# Antibody Fv mutants against a Roseimicrobium helix-turn-helix protein

The starting design was an antibody Fv of 223 residues, modelled on a helix-turn-helix domain-containing protein from Roseimicrobium. All structures and binding outcomes here are predictions computed from modelled interfaces, not measurements.

Target sequence: MKASSAPEQSQERELLDSAQTRQRLGLSDHQLTRMRATRKIGYLKRGGRVLFAAEEVERVLRESEVPALRPVVRLRDRE

Starting design: VH: QVQLQESGPGLVAPSQSLSITCTVSGFSLASSVINWVRQPPGKGLEWLGMINFLGFTGYNSALKSRLSISKDNSKSQVFLKMNSLHTDDTARYYCARTNLSNLEYWGQGTTVTVSS VL: DIVLTQSPASLSASVGETVTITCRASGNVRNVLAWYQQKQGKSPQLLVYYASKLVDGVPSRFSGSGSGTQYSLKINSLQPDDFGSYYCQHLYNFPYTFGGGTKLEIK

Here is the predicted structure of the unmutated complex.
Amino acid sequence: MKASSAPEQSQERELLDSAQTRQRLGLSDHQLTRMRATRKIGYLKRGGRVLFAAEEVERVLRESEVPALRPVVRLRDRE
Amino acid sequence: QVQLQESGPGLVAPSQSLSITCTVSGFSLASSVINWVRQPPGKGLEWLGMINFLGFTGYNSALKSRLSISKDNSKSQVFLKMNSLHTDDTARYYCARTNLSNLEYWGQGTTVTVSS
Amino acid sequence: DIVLTQSPASLSASVGETVTITCRASGNVRNVLAWYQQKQGKSPQLLVYYASKLVDGVPSRFSGSGSGTQYSLKINSLQPDDFGSYYCQHLYNFPYTFGGGTKLEIK
């Protein structure tokens, strides 16, 4: 089995609650709830609370940008 | 260098419409959240609204019927429009970028005077 | 709408004193609260975000605290550069209202 033999680099996890995530993304509560339901943002559940990794919030912002200088790579398979 | 710069009409008559343009540079508008804030002379700050990276807007509840915020990502511009102006709308108008740290970058503001 | 009430509205103090400015919210803002400094004729500058986190480059004599509906900005050992106006703002939900401001003047 080709298992991942090494852990990723150190876990620097800043976790944000829903209110902090909404503030960073400029979203209403309904908009963030809809992004979760449609799987446009990853989250964690811990003790009935929903949390977001700061890296995931930054990814959402970054992936909304369409580069003008090169074409967007078409994906053949994406899970 | 992150920069925001507001450009507006200066003097506008009551009952007319205000249009202000915020031109940004040094960052991608498409991945940003931009807020509008105003300050009447000698008074405090008043949040007007915002436009997020998806183009969704939120507005000050008392002003919502008169405000419209839009943007053009290809021109790096955000637009504020306010209809049915009153003399009470005299203020310095700012655009500001929300980053990881709230309203961290502000333009210098542009003064709009509403007078006959 | 959540209303933020700042106290005091104005304050006179001497260089070297310690002052505290308070911001009371009419509803829980869950620490999504910022503090800004504004010098006369200038744009506001962010000092504190998430109630207690200092922006890089802001002197450590500034500190934010609080939770729920009660928040404070403390300035230790006032310097001449600290005089100006201070505003709190919540970004918990729309609208993102500001407090009424506190004018800090040299005595």

Numbering is sequential along each chain rather than by an antibody scheme. Binder residues are identified by chain or CDR.

The light chain lay along the target's Ala19–Leu25 helix and the loop after it. Light-chain Val32, Tyr50, Leu91 and Tyr92 surrounded target Ala19, Gln20 and Gln23, while light-chain Phe94 rested on target Leu27 and Ser28. Heavy-chain Val33, Met50 and Asn52 covered target Gly26. Heavy-chain Phe53 bridged target Leu25 and a second helix, which CDR-H1 also reached at Leu61 and Glu65.

Each mutant was built on and compared with the baseline, the best design up to that point.

## 1. Heavy-chain Leu100Val + light-chain Tyr96Ile

Leu100 in CDR-H3 packed against target Arg24, and Tyr96 in CDR-L3 grazed target Arg22, Gln23 and Gly26. Were the binder to take on both replacements, the predicted result would be a loss of binding, so the baseline stayed. The mutant could not be placed reliably. Both side chains became smaller and β-branched, but their effects could not be separated.

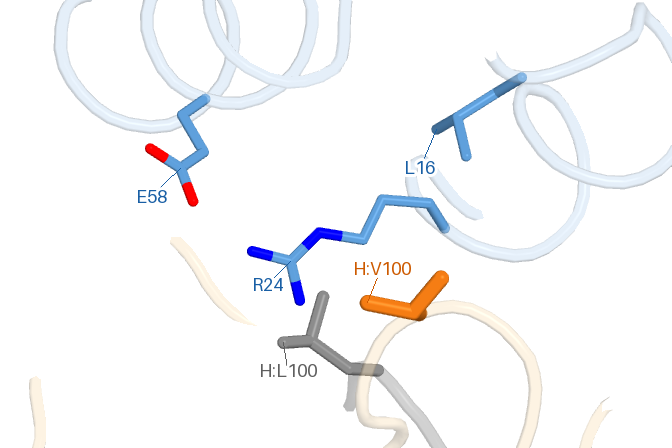
Heavy-chain Leu100Val near target Leu16, Arg24 and Glu58, with the old side chain gray, the new one orange and target residues blue. These views use one predicted model apiece and draw its polar contacts as dashes; the description keeps to bonds found in a majority of the models.

## 2. Light-chain Tyr96Asp

This mutant changed only the CDR-L3 tyrosine that brushed target Arg22, Gln23 and Gly26. After the replacement, the binder was predicted to hold the target far more loosely than the baseline did, and it was dropped. No dependable pose emerged. Despite its light contact, the tyrosine may have supported the surrounding loops in a way a short, charged side chain could not.

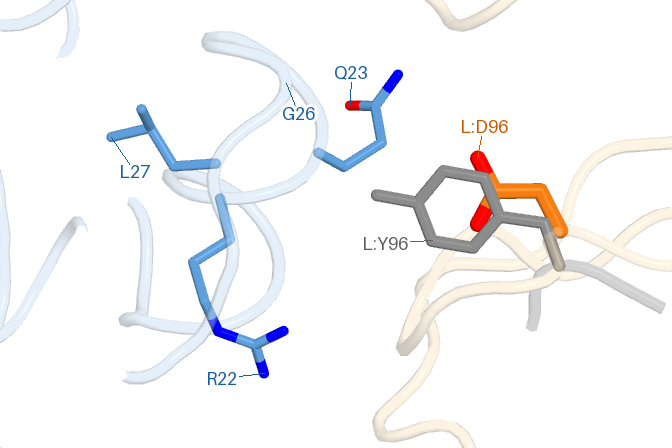
Light-chain Tyr96Asp with target Arg22, Gln23, Gly26 and Leu27.

## 3. Heavy-chain Leu54Pro + light-chain Lys53Tyr

Neither Leu54 in CDR-H2 nor Lys53 in CDR-L2 touched the target consistently. Against the baseline, predicted binding favored the baseline by a wide margin, and the pair was discarded. The binding mode became uncertain, which direct contacts did not explain. Proline might have distorted the loop carrying heavy-chain Phe53, although it was not tested alone.

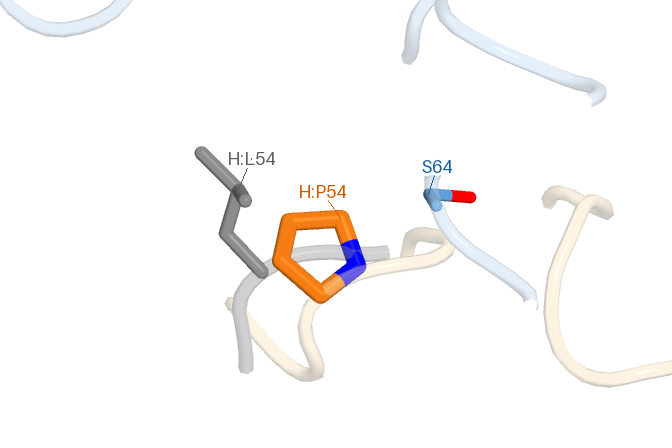
Heavy-chain Leu54Pro near target Ser64.

## 4. Heavy-chain Ser31Leu + light-chain Tyr92Trp

Ser31 in CDR-H1 lay against target Leu61. Tyr92 in CDR-L3 packed against target Ala19 and hydrogen-bonded to Arg22 through its own backbone. Adopting both replacements would, by prediction, cost a great deal of binding, so neither was kept. The complex had no well-defined arrangement. Added bulk at either contact could have caused crowding.

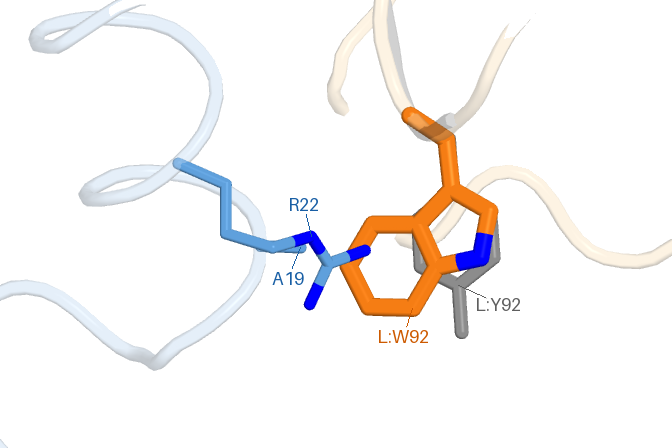
Light-chain Tyr92Trp, laid onto the baseline's pose, with target Ala19 and Arg22.

## 5. Heavy-chain Asn99Gly

Asn99 in CDR-H3 only skimmed target Gln23. With glycine there, the binder was predicted to grip more tightly, and this mutant became the baseline.

Gly99 lightly touched target Arg24. Packing against target Glu65 shifted from heavy-chain Ser28 to Ala30, and light-chain Tyr50 lost its hydrogen bond to target Arg24. These changes did not clearly account for the gain. Asparagine may simply have suited the loop poorly.

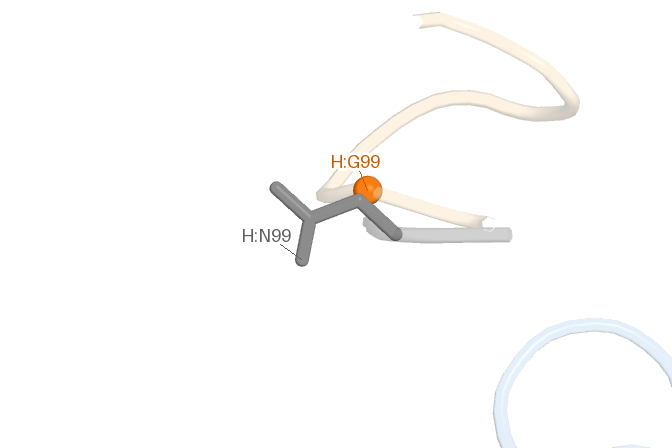
Heavy-chain Asn99Gly, with no target residue near enough to be drawn.

## 6. Light-chain Tyr50Leu

Tyr50 in CDR-L2 rested on target Gln20. Comparing leucine with tyrosine, the predicted advantage went to the baseline, which was retained. Leu50 still reached target Gln20, but heavy-chain Ser31 lost its packing against target Leu61. Leucine lacks the flat ring and hydroxyl that probably suited this polar face of the helix.

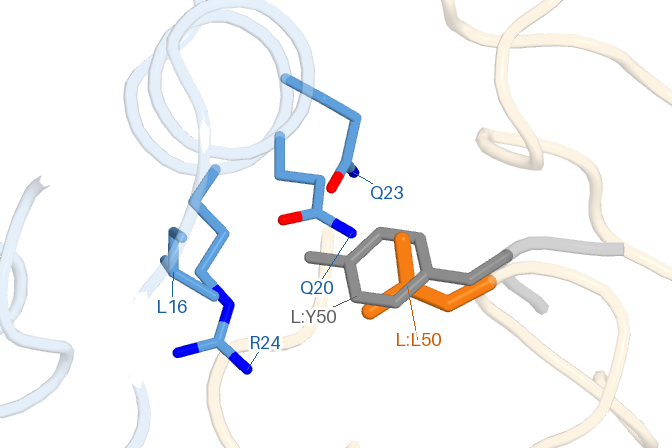
Light-chain Tyr50Leu with target Leu16, Gln20, Gln23 and Arg24.

## 7. Light-chain Tyr50Asn

The same tyrosine over target Gln20 was exchanged for a small amide. Were the binder to accept it, the expected result would be weaker binding, so tyrosine stayed. Asn50 also packed against target Gln20. Since neither a hydrophobic nor a polar substitute sufficed, tyrosine's reach and aromatic surface seemed to matter.

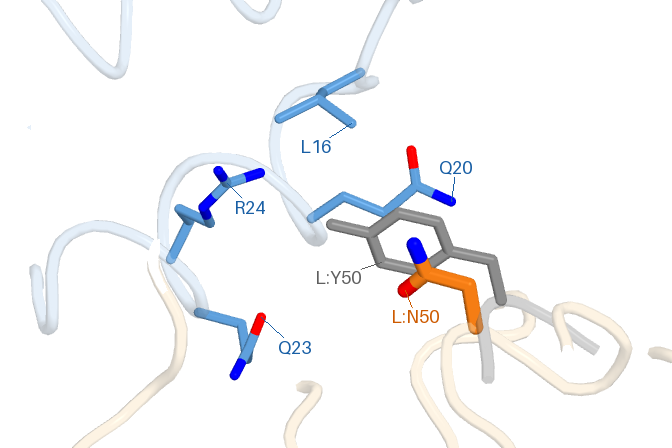
Light-chain Tyr50Asn with target Leu16, Gln20, Gln23 and Arg24.

## 8. Heavy-chain Phe56Gln

Phe56 in CDR-H2 leaned on target Gln31. After the replacement, the modelled binder held on more tightly than the baseline did, and it became the new baseline. Gln56 made only glancing contact with target Leu27 and Gln31. A flexible amide may have suited this polar edge better than a hydrophobic ring, even with less packing.

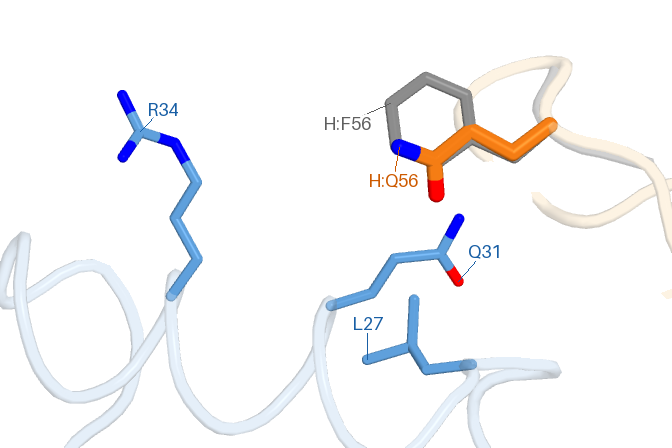
Heavy-chain Phe56Gln with target Leu27, Gln31 and Arg34.

## 9. Heavy-chain Thr98Tyr + light-chain Val32Tyr

Thr98 in CDR-H3 brushed target Gln23 and Arg24, while Val32 in CDR-L1 packed against target Ala19 and Gln23. The predicted comparison went heavily to the baseline, and the mutant was set aside. No trustworthy pose was found. Either new ring could have overfilled the space around target Gln23.

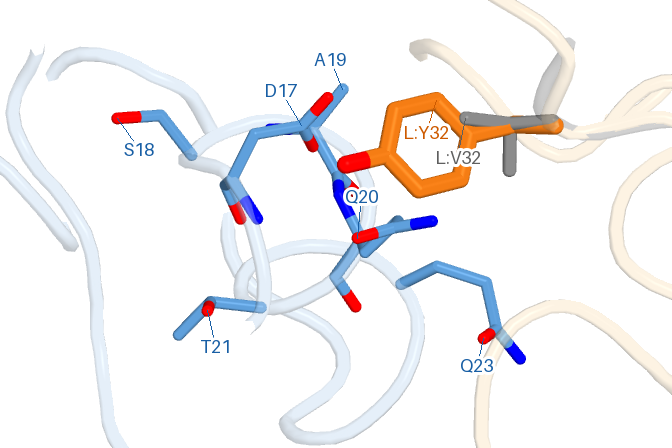
Light-chain Val32Tyr, laid onto the baseline's pose, with target Asp17 through Thr21 and Gln23.

## 10. Heavy-chain Phe53Ile + light-chain Tyr96Phe

Phe53 in CDR-H2 nestled against target Leu25, Val60, Leu61 and Ser64. Tyr96 in CDR-L3 grazed target Arg22, Gln23 and Gly26. Taking on both replacements would bring a large predicted loss of binding, so the baseline stood. The mutant's placement was unresolved, and this pair alone could not show whether the missing ring or the missing hydroxyl mattered more.

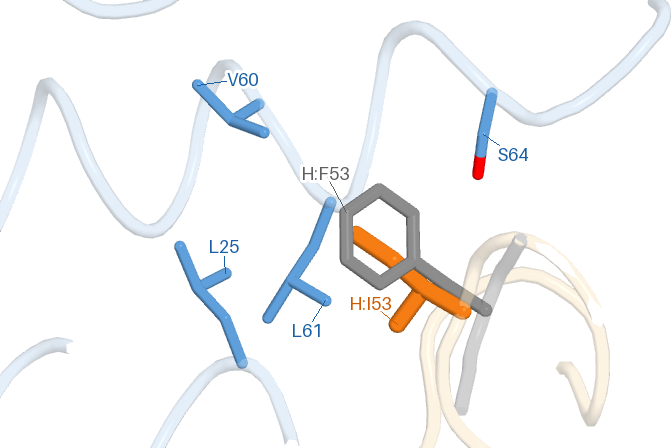
Heavy-chain Phe53Ile, laid onto the baseline's pose, with target Leu25, Val60, Leu61 and Ser64.

## 11. Heavy-chain Gln56Phe + Thr98Leu

Gln56 in CDR-H2 skimmed target Leu27 and Gln31, and Thr98 in CDR-H3 skimmed target Gln23 and Arg24. After both replacements, the binder was expected to hold on more loosely, and they were not carried forward.

Phe56 again packed against target Gln31, and the Leu98 backbone hydrogen-bonded to target Gln23. However, heavy-chain Ala30 and Leu100 lost their backbone hydrogen bonds to target Ser64 and Arg24, respectively. The result agreed with the earlier preference for heavy-chain Gln56 but left the effect of Leu98 unknown.

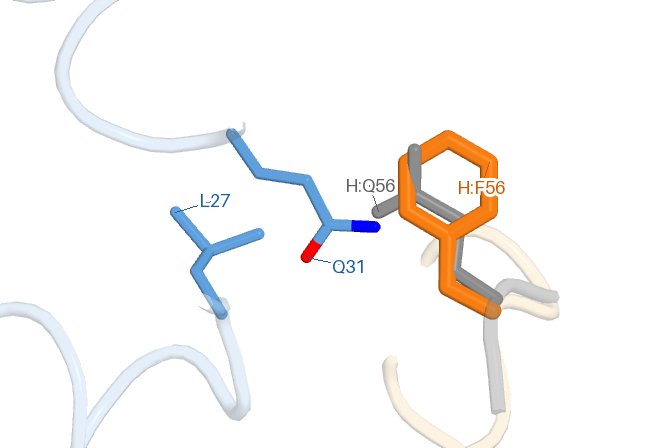
Heavy-chain Gln56Phe with target Leu27 and Gln31.

## 12. Heavy-chain Ser28Lys

Ser28 in CDR-H1 sat against target Glu65. Lysine versus the baseline was a tie in predicted binding, and serine was kept. Lys28 preserved the packing and formed a salt bridge with target Glu65. At the rim of an interface, such a bridge may only repay the cost of desolvating and ordering a long side chain.

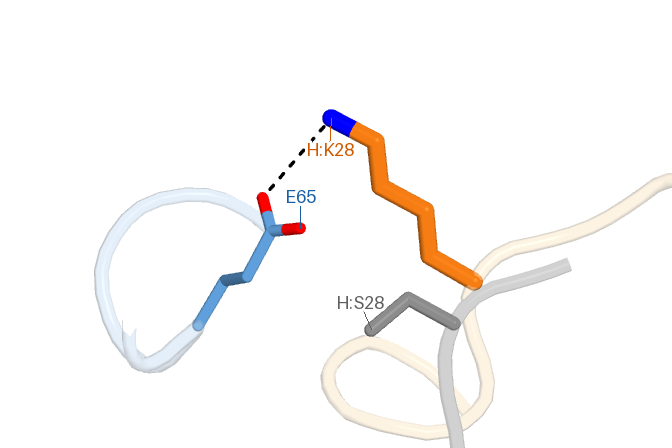
Heavy-chain Ser28Lys with target Glu65.

## 13. Heavy-chain Phe53Ile

This time only the CDR-H2 phenylalanine on target Leu25, Val60, Leu61 and Ser64 was replaced. Were the binder to carry isoleucine there, predicted binding would fall sharply, so the baseline was unchanged. The mutant had no reliable pose. Hydrophobicity alone was apparently insufficient, as a branched side chain probably could not span the two helices as the ring did.

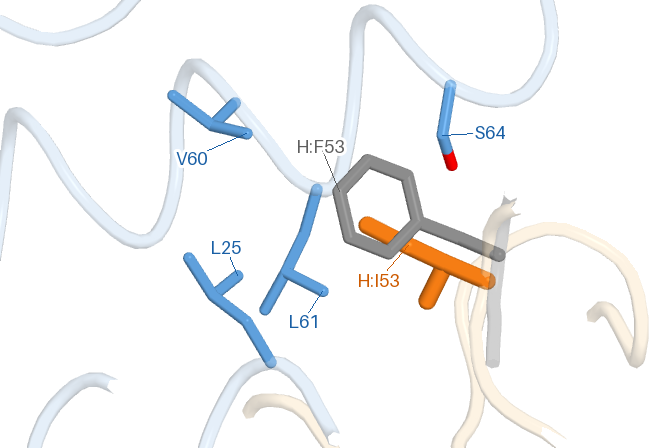
Heavy-chain Phe53Ile with target Leu25, Val60, Leu61 and Ser64.

## 14. Heavy-chain Ala30Asp + light-chain Leu91Phe

The backbone of Ala30 in CDR-H1 hydrogen-bonded to target Ser64, and Leu91 in CDR-L3 packed against target Gln23. With both replaced, the predicted hold was much looser than the baseline's, and the pair was dropped.

Asp30 gave up that bond, packed against target Glu65 and Val66, and hydrogen-bonded to the Val66 backbone. Phe91 stayed on target Gln23. Charge repulsion near Glu65 and crowding near Gln23 were both plausible causes.

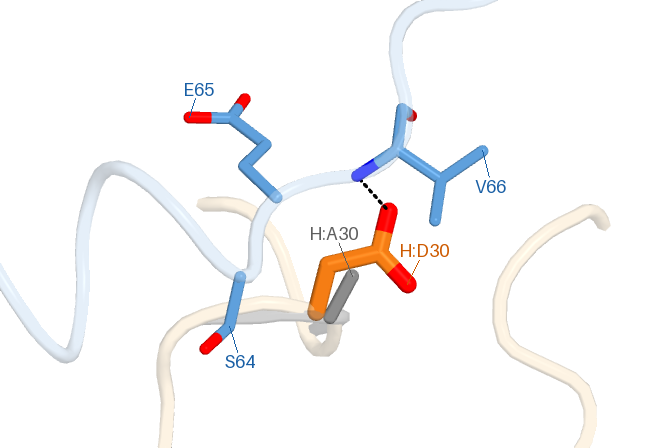
Heavy-chain Ala30Asp with target Ser64, Glu65 and Val66.

## 15. Heavy-chain Gly99Arg

Gly99 in CDR-H3 made slight contact with target Arg24. Arginine and the baseline came out about level in predicted binding, so glycine remained. Arg99 found no consistent partner, and heavy-chain Ser31 lost a hydrogen bond to target Glu65. Tolerance of so large a residue suggested that the earlier gain came from removing asparagine, rather than from a need for small size.

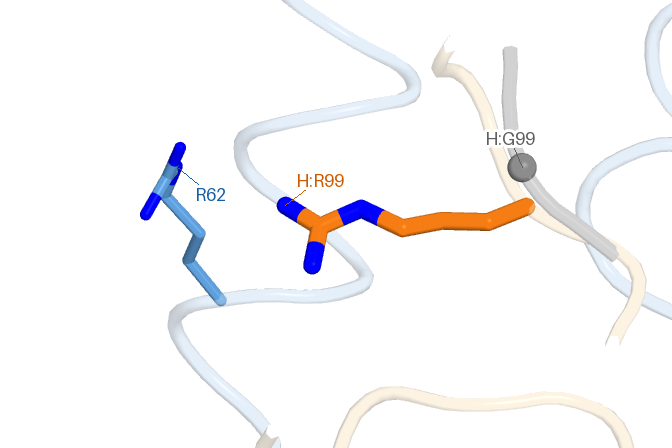
Heavy-chain Gly99Arg near target Arg62.

## 16. Heavy-chain Phe53Trp + light-chain Tyr50Leu

Phe53 in CDR-H2 contacted target Leu25, Val60, Leu61 and Ser64. In this baseline, Tyr50 in CDR-L2 packed against target Gln20 and hydrogen-bonded to Arg24. Adopting both replacements would mean a large loss of computed binding, and neither was retained.

Trp53 kept the old contacts, reached target Met35 and hydrogen-bonded to the target Leu25 backbone. Leu50 only brushed target Gln20, and heavy-chain Leu100 lost its backbone bond to target Arg24. Tyr50Leu alone had produced a smaller loss on an earlier baseline, so tryptophan may have added strain, but it was not isolated.

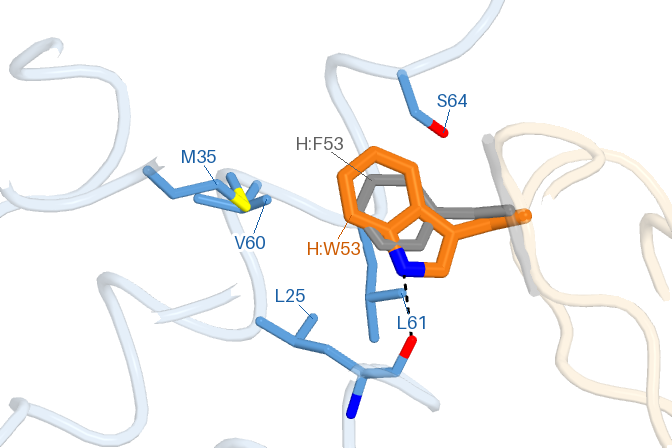
Heavy-chain Phe53Trp with target Leu25, Met35, Val60, Leu61 and Ser64.

## 17. Light-chain Tyr96Phe

This replacement removed just the hydroxyl from the CDR-L3 residue grazing target Arg22, Gln23 and Gly26. Afterward, the binder was predicted to hold on far more loosely, so the baseline stayed.

Phe96 had no lasting target contact. Light-chain Phe94 came away from target Leu27 and Ser28, and heavy-chain Ser31 lost its hydrogen bond to target Glu65. The hydroxyl probably helped position CDR-L3, which would also fit the results with aspartate and isoleucine.

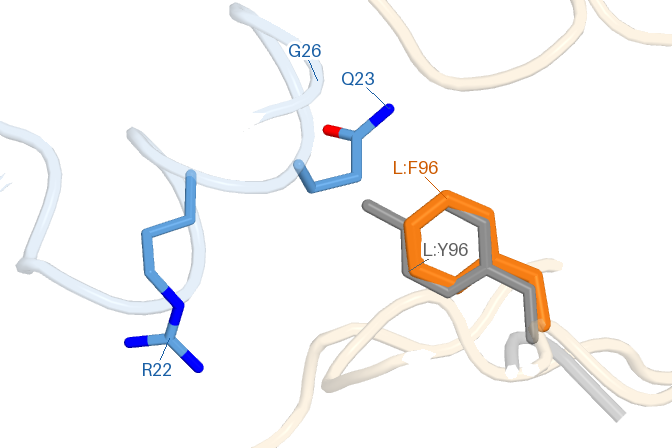
Light-chain Tyr96Phe with target Arg22, Gln23 and Gly26.

## 18. Heavy-chain Gly58Ser + Leu100Pro

Gly58 in CDR-H2 had no regular target contact, while the backbone of Leu100 in CDR-H3 hydrogen-bonded to target Arg24. Against the baseline, the predicted advantage went to the mutant, and both replacements were kept.

Ser58 likewise stayed off the target. Pro100 packed against target Arg24 in place of the hydrogen bond, and light-chain Phe94 gained contact with target Gly26. Either replacement could have stiffened its loop favorably, so neither could be credited alone.

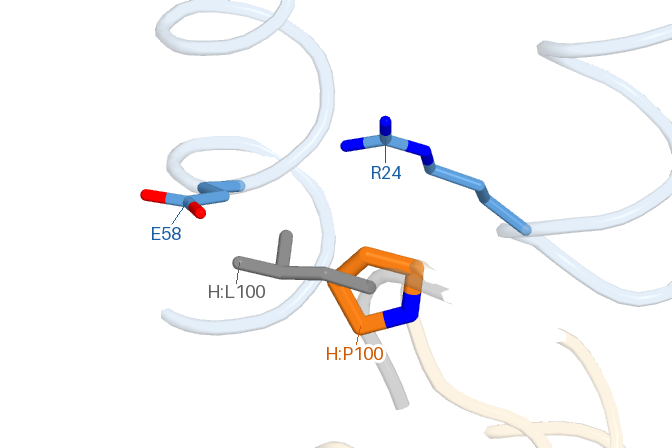
Heavy-chain Leu100Pro with target Arg24 and Glu58.

## Final design

The best design carried heavy-chain Phe56Gln + Gly58Ser + Asn99Gly + Leu100Pro, with the light chain unchanged. It was predicted to bind far better than the start, and its interface was modelled with confidence.

Final sequence: VH: QVQLQESGPGLVAPSQSLSITCTVSGFSLASSVINWVRQPPGKGLEWLGMINFLGQTSYNSALKSRLSISKDNSKSQVFLKMNSLHTDDTARYYCARTGPSNLEYWGQGTTVTVSS VL: DIVLTQSPASLSASVGETVTITCRASGNVRNVLAWYQQKQGKSPQLLVYYASKLVDGVPSRFSGSGSGTQYSLKINSLQPDDFGSYYCQHLYNFPYTFGGGTKLEIK

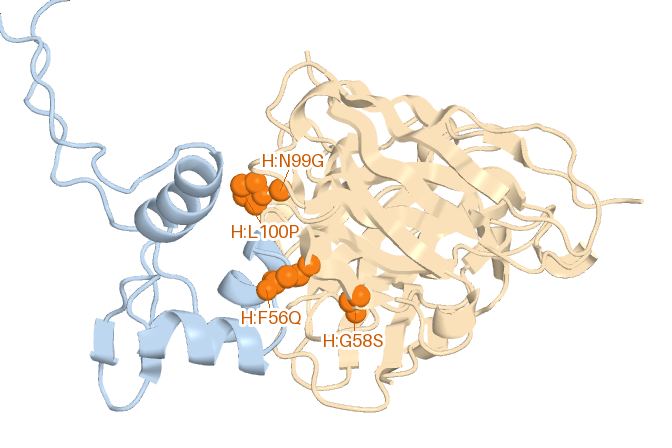
The whole final complex, with the target pale blue, the binder pale orange and the side chains that differ from the start as orange spheres.

## What the predictions favor for this target

The predictions favored aromatic residues at three positions. Heavy-chain Phe53 spanned the largely hydrophobic patch of target Leu25, Val60, Leu61 and Ser64. Light-chain Tyr50 covered target Gln20 and hydrogen-bonded to Gln23 and Arg24. Light-chain Tyr96 appeared to need its hydroxyl despite barely reaching the target.

Around these, the favored design kept light-chain Val32, Leu91 and Tyr92 on the first helix, with light-chain Phe94 and heavy-chain Val33, Met50 and Asn52 over the Gly26 loop. Small residues at heavy-chain 28, 30 and 31 supplied hydrogen bonds to the second helix. The predicted gains came from glutamine at heavy-chain 56, glycine at 99 (where arginine did about as well), and Ser58 together with Pro100.

The predictions argued against isoleucine at heavy-chain 53 and against replacing light-chain Tyr50 or Tyr96. Added bulk near target Ala19 and Gln23, or an acid beside target Glu65, also looked unfavorable, though only in paired replacements. Extra contacts were a poor guide, since a new salt bridge left predicted binding unchanged while lighter contact with target Gln31 accompanied a gain.